Nanobody variants against alkylmercury lyase

The target is alkylmercury lyase from Mycobacteriales, or possibly one domain of it. Enzymes of this family cleave carbon–mercury bonds. The site combines largely hydrophobic helix surfaces with a strand and nearby loops that offer backbone groups and charged side chains.

Target sequence: MTAIDEKTLAYLLSPSRSGLDPSLFVPLLRLLAEGEPVTIAELATASGRSENTVRRGLSSVPDAEYDDDGRILGLALTLRPTPHRFTVAGRQLYTWCALDTLFFPALIGKAATIESTSPDSGISVRVTTGTDGTITSVQPDTAVLSLLIPDHDGPVRSSFCNQVHYFASREEAQPWLDAHPDGEVLDIEAAHRVGAAVASSMLAQADTADLDSVTQDAYSAP

Starting nanobody: EVQLVESGGGLVQPGGSLTLSCAASGSLVFLATMAWYRQAPGKKRELVAGISSGGTPDYADSVKGRFTISRDNAKNSVYLQMNSLRAEDTAVYYCAVIFRLYFYLEHWGQGTLVTVSS

All structures and binding outcomes here are computational estimates, and none has been measured. Numbering runs sequentially along each chain rather than by an antibody scheme, and residues belong to the binder unless marked as the target's.

At the start, CDR3 supplies much of the interface: Y102 sits among hydrophobic residues and hydrogen-bonds to target D100, while F103 and L105 rest on the helix bearing target M202. CDR1 lies against target L147, V194 and V198, and CDR2 reaches target D151. Each step mutates the working design, meaning the best so far, and is judged against it.

1. Problem: What does D58->F/E106->T do to the starting design? Solution: The pair is predicted to be severely damaging. D58 in CDR2 lies against target L9 and hydrogen-bonds to its backbone, while the backbone of E106 in CDR3 bonds to target Q205. The variant loses both acidic side chains and cannot be placed reliably, so its contacts are unknown and neither mutation can be singled out.

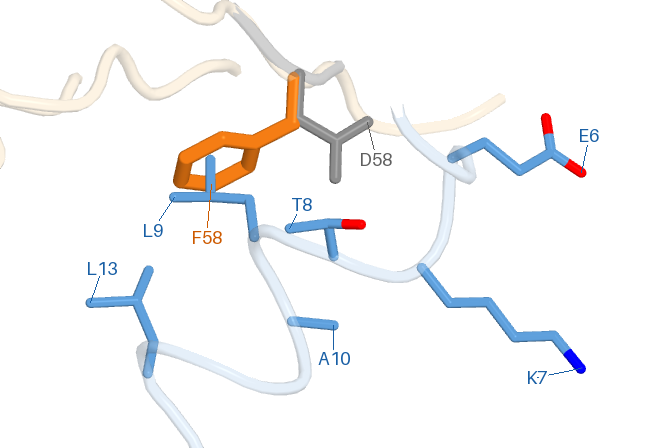
D58->F laid onto the earlier pose near target T8, L9 and L13, with the old side chain gray, the new one orange and target residues blue. Each close-up shows one of several predicted models, with close polar atoms joined by dashes; the text follows the consensus of the predictions, so the two can differ.

2. Problem: How does S53->W/T56->N/I98->M/L105->W fare? Solution: It is predicted to be damaging. Beforehand, S53 touches target I149, T56 hydrogen-bonds to target D151, I98 meets target L13, and L105 rests on target S201, M202 and Q205. The tryptophans may be too bulky for these places, but no dependable pose is available to check that.

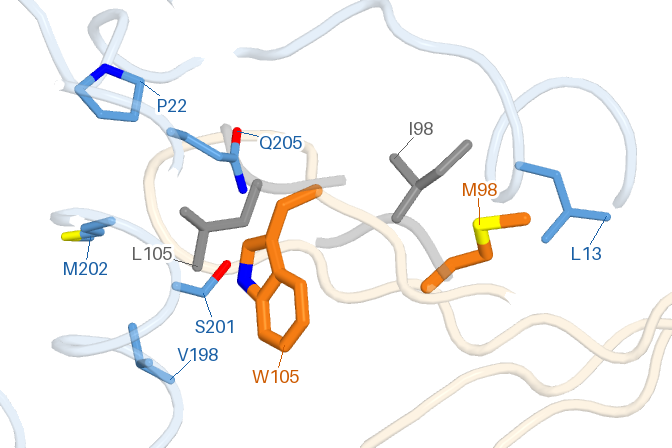
L105->W and I98->M with target L13, S201, M202 and Q205.

3. Problem: What follows from E106->L alone? Solution: The prediction is that leucine is damaging. E106 bonds to target Q205 through its backbone, which leucine could also do, yet the variant's placement becomes uncertain. That contact does not explain the loss.

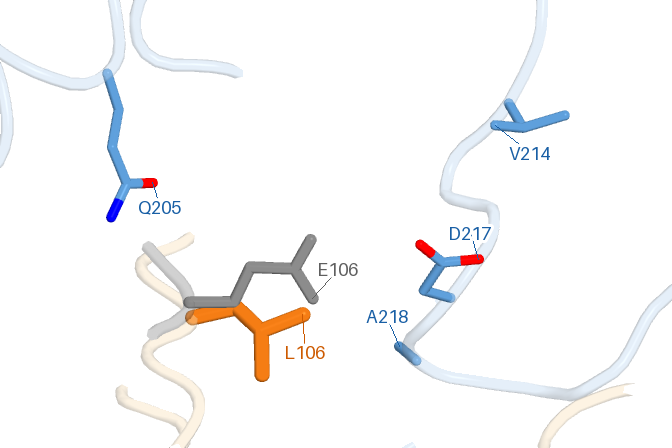
E106->L beside target Q205, V214 and D217.

4. Problem: And what of E106->F? Solution: Phenylalanine is predicted to be severely damaging, again without a trustworthy pose. Together with step 3, this suggests that position 106 disfavors hydrophobic side chains, especially a bulky ring.

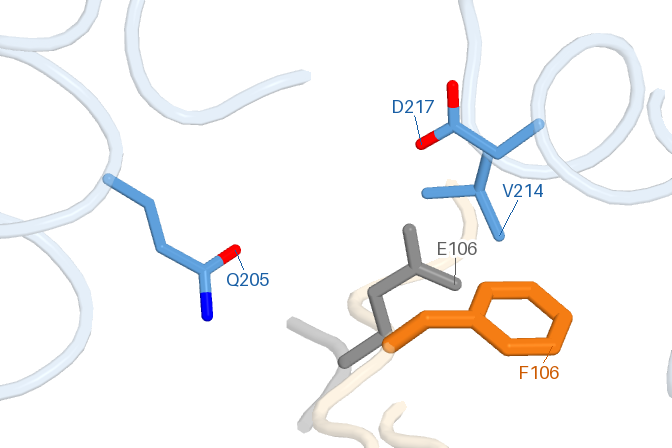
E106->F laid onto the earlier pose, with target Q205, V214 and D217.

5. Problem: How does CDR2 respond to S53->A/G54->R? Solution: The pair is predicted to be advantageous and enters the working design. A53 gives up the serine's contact with target I149. Where G54 only grazed target D151, R54 forms salt bridges with target D151 and D182 and hydrogen-bonds to the backbone of target I149. Elsewhere, S27 gains contact with target R193. A long cation suits this acidic patch and plausibly explains the gain, although the mutations are not tested separately.

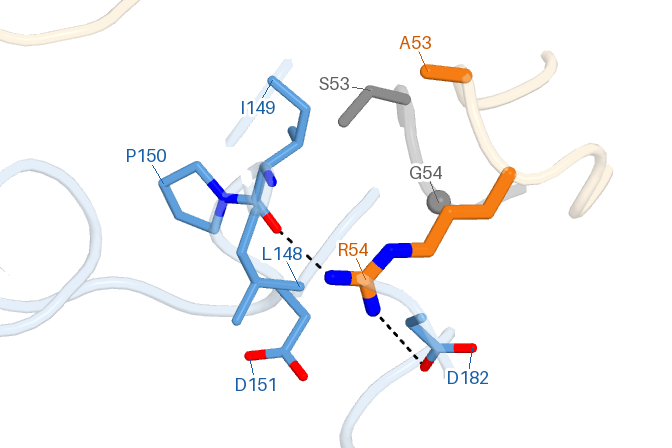
G54->R and S53->A with target I149, D151 and D182.

6. Problem: What is the effect of L31->K/D58->F/F103->S/Y104->W? Solution: The set is predicted to be tolerated, with essentially no change, so the working design stays. The binder adopts a different pose. Position 31 leaves target I149 and V194, and position 103 leaves the target's own F103, V198 and M202; K31 and S103 make only glancing contacts. Position 58 moves from target L9 to target Y11, and position 104 from target S18 to target I4. New aromatic packing may offset the losses, which says little about these mutations in the original pose.

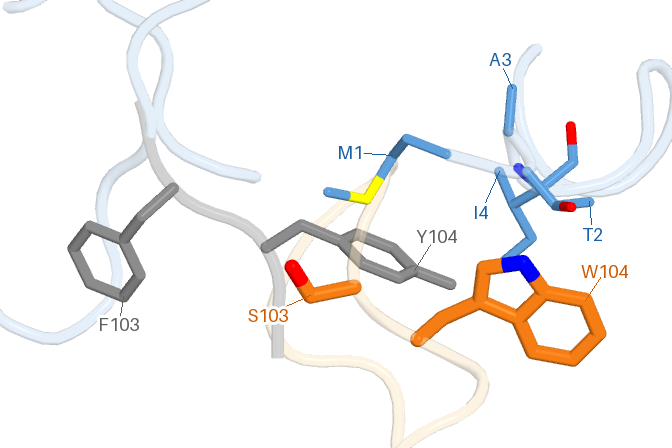
Y104->W and F103->S near target M1 and I4, with the old binder laid onto the new pose.

7. Problem: Where does L28->F/F99->L/R100->G/L105->Y lead? Solution: It is predicted to be strongly advantageous, and all four mutations are carried forward. In a shifted pose, F28 in CDR1 settles onto target A197, V198 and S201, which leucine only brushed. R100 had hydrogen-bonded to the target backbone but lay close to the like charge of target R17; G100 instead uses its backbone to bond with target S16 and H152. Position 99 remains peripheral, and Y105 keeps target S201 and Q205 but loses target M202. Fuller helix coverage and relief of repulsion are plausible causes, though this step isolates neither.

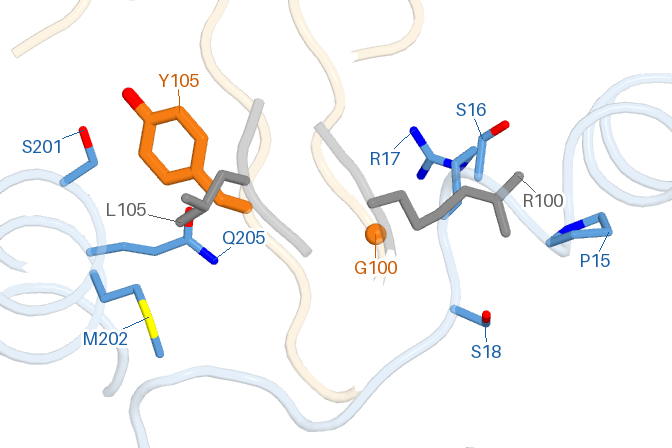
R100->G and L105->Y with target S16, R17, S201 and Q205.

8. Problem: What happens with E106->D, which shortens the side chain and keeps its charge? Solution: This mutation is predicted to be damaging. In the working design, E106 now forms a salt bridge with target R17. Aspartate retains the backbone bond to target Q205 but loses that bridge, perhaps for lack of reach. The pose also shifts, costing R54 its salt bridge with target D151.

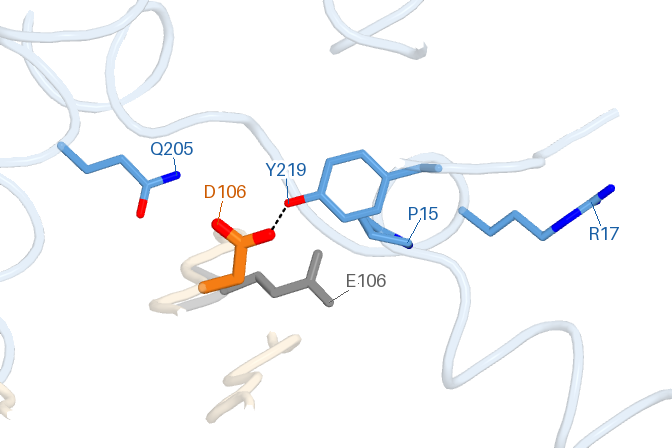
E106->D with target R17, Q205 and Y219.

9. Problem: How does F30->L/G100->R/Y102->F/F103->L compare? Solution: The combination is predicted to be severely damaging, and no reliable pose emerges. F30 had covered target L147, I149 and V194, while F103 met a hydrophobic patch including target V198 and M202. Leucines offer less surface, F102 lacks the hydroxyl suited to bonding with target D100, and R100 may revive the repulsion with target R17. Any of these could contribute.

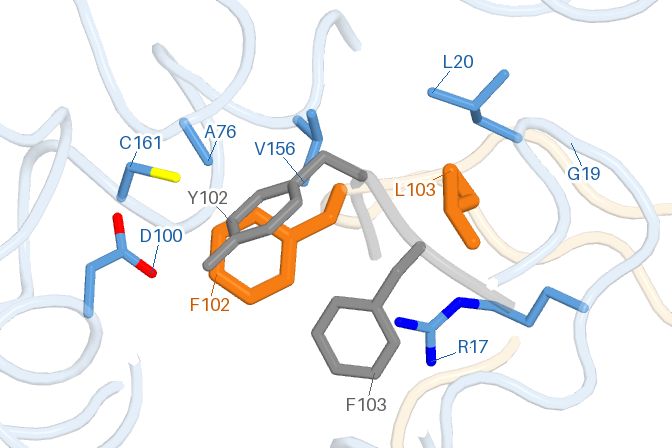
Y102->F and F103->L with target L20, A76, D100 and C161.

10. Problem: What results from S27->W/G100->Y? Solution: A severely damaging effect is predicted. S27 had touched target V194 and hydrogen-bonded to the backbone of target R193, whereas W27 finds no lasting partner. Y100 trades the glycine's backbone bonds for packing against target Y11, R17 and S18 and a bond to the backbone of target L12. As the pose shifts, F28 and F30 lose helix contacts, suggesting that the added bulk displaces CDR1.

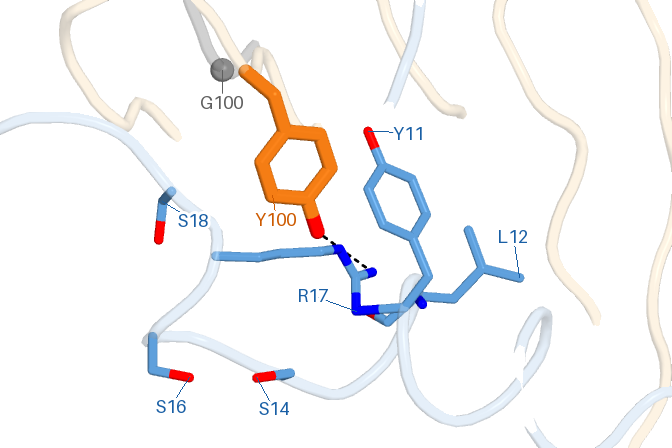
G100->Y with target Y11, L12, R17 and S18.

11. Problem: What does A53->Y/Y59->V/Y102->M/Y104->H bring? Solution: It is predicted to be highly damaging and leaves the pose unresolved. A53 and Y59 hardly engage the target. By contrast, Y102 fills a pocket that includes target F25, L75, W96 and D100, and Y104 lies along target R17, S18 and G19. Replacing these CDR3 tyrosines is the likelier cause, though that remains an inference.

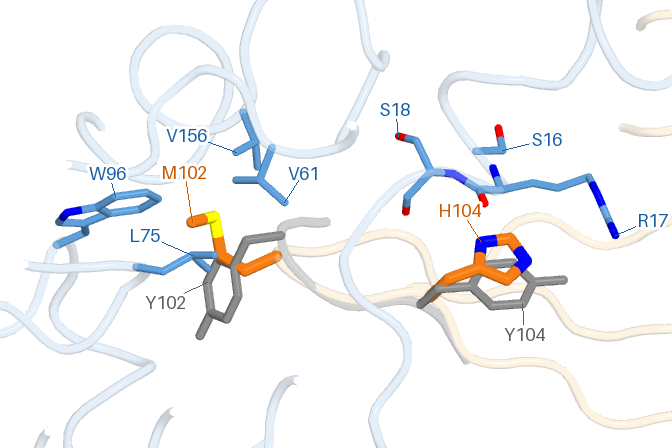
Y102->M and Y104->H laid onto the earlier pose, with target R17, S18, L75 and W96.

12. Problem: What comes of Y105->L, which restores the starting residue? Solution: Leucine is predicted to be advantageous and joins the working design. Tyrosine lay against the polar target residues S201 and Q205; L105 keeps the former and reaches target V198 and M202. The pose adjusts and H107 gains a hydrogen bond to target S201, although S27 and T33 lose hydrogen bonds. A compact aliphatic group seems to fit this helix better, implying that the gain in step 7 came from its other mutations.

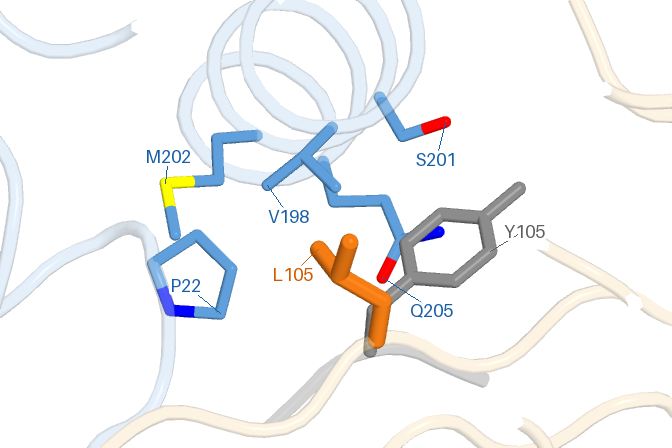
Y105->L with target V198, S201, M202 and Q205.

13. Problem: How does the design respond to Y104->Q? Solution: This single mutation is predicted to be severely damaging. Y104 pairs its backbone with that of target L20, and now both packs against and hydrogen-bonds to target Y219. Glutamine can form hydrogen bonds but has no broad ring, so lost aromatic packing is a reasonable explanation. The variant's own contacts cannot be assigned with confidence.

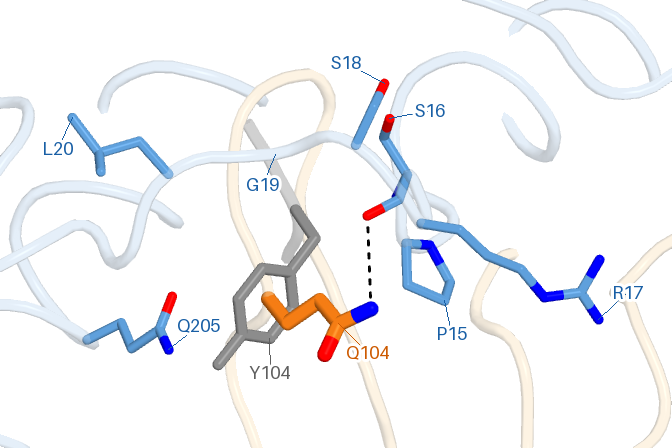
Y104->Q with target R17, S18, G19 and L20.

14. Problem: What is the outcome of L31->M/S52->L/D58->W/F103->Y? Solution: Together they are predicted to be highly damaging, with no credible placement on the target. L31 had contacted target L147 and P150, D58 touched target L9, and S52 had no steady partner. Y103 would bring a hydroxyl toward the nonpolar target residues V198 and M202, which may be unfavorable, but the larger CDR2 side chains could matter as much.

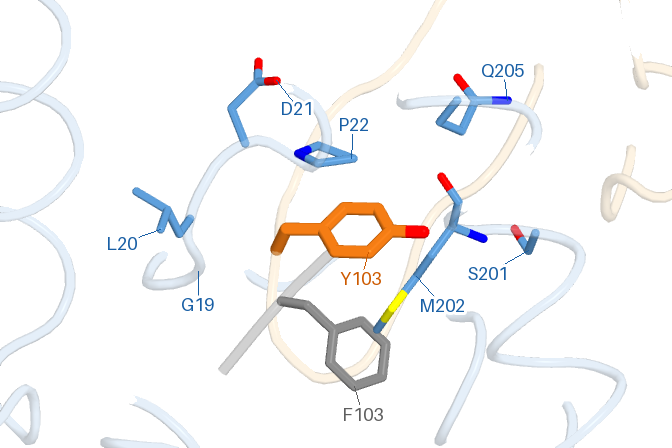
F103->Y with target L20, P22, S201 and M202.

15. Problem: What does S27->I do in CDR1? Solution: Isoleucine is predicted to be severely damaging. Serine fits against target R193 and V194, whereas I27 merely skims the latter. The pose shifts, and neighboring F28 loses target A197, V198 and S201. As with tryptophan in step 10, a larger residue here appears to keep CDR1 from seating on the helix.

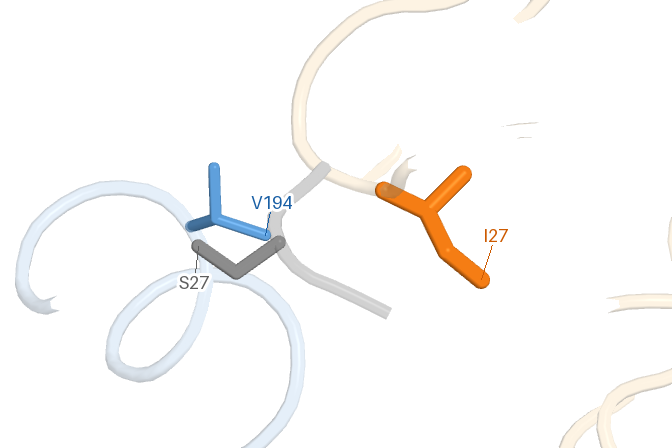
S27->I beside target V194, with the old binder laid onto the new pose.

16. Problem: How does R54->D/Y104->L turn out? Solution: The pair is predicted to be strongly damaging. D54 loses the arginine's salt bridges with target D151 and D182, which would be expected to repel it. L104 touches target P15 in place of the tyrosine's bonds with target L20 and Y219. The pose moves, and F30 and L31 lose contacts too. Either mutation could account for much of the decline.

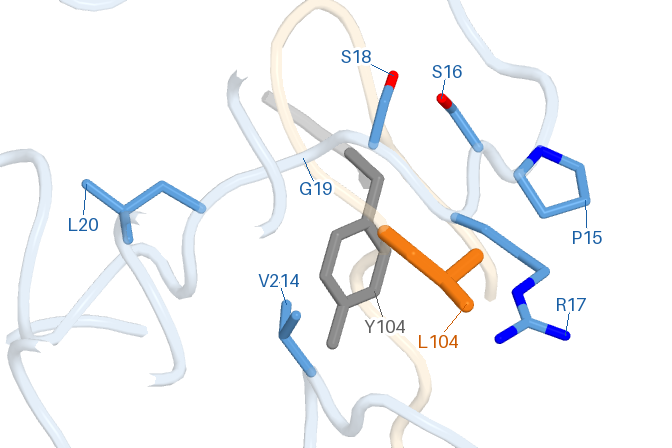
Y104->L with target P15, S18 and L20.

The best design overall is the one from step 12, predicted to be far better than the start. It carries L28->F/S53->A/G54->R/F99->L/R100->G.

Final nanobody: EVQLVESGGGLVQPGGSLTLSCAASGSFVFLATMAWYRQAPGKKRELVAGISARGTPDYADSVKGRFTISRDNAKNSVYLQMNSLRAEDTAVYYCAVILGLYFYLEHWGQGTLVTVSS

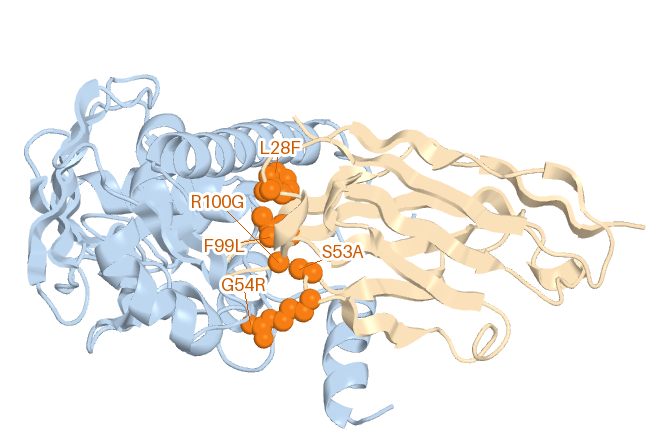
The whole final complex, with the target pale blue, the binder pale orange and side chains that differ from the start as orange spheres.

The predictions favor an interface centered on CDR3. Y102 occupies a hydrophobic pocket and bonds to target D100, L101 meets target V156 and F160, and F103 covers target V198 and M202, although no single mutation tests these positions. Direct comparisons favor tyrosine over glutamine at 104, leucine over tyrosine at 105, and glutamate over aspartate, leucine or phenylalanine at 106.

Around that core, the favored design has a small serine at 27 and hydrophobic F30 and L31 against target L147. It also has an aromatic ring at 28 on the target helix, arginine at 54 facing target D151 and D182, and glycine at 100, each supported only in combination with other mutations. The predictions argue against bulk at 27 and, less directly, against large side chains at 100, negative charge at 54 and removal of the CDR3 aromatic rings in this pose.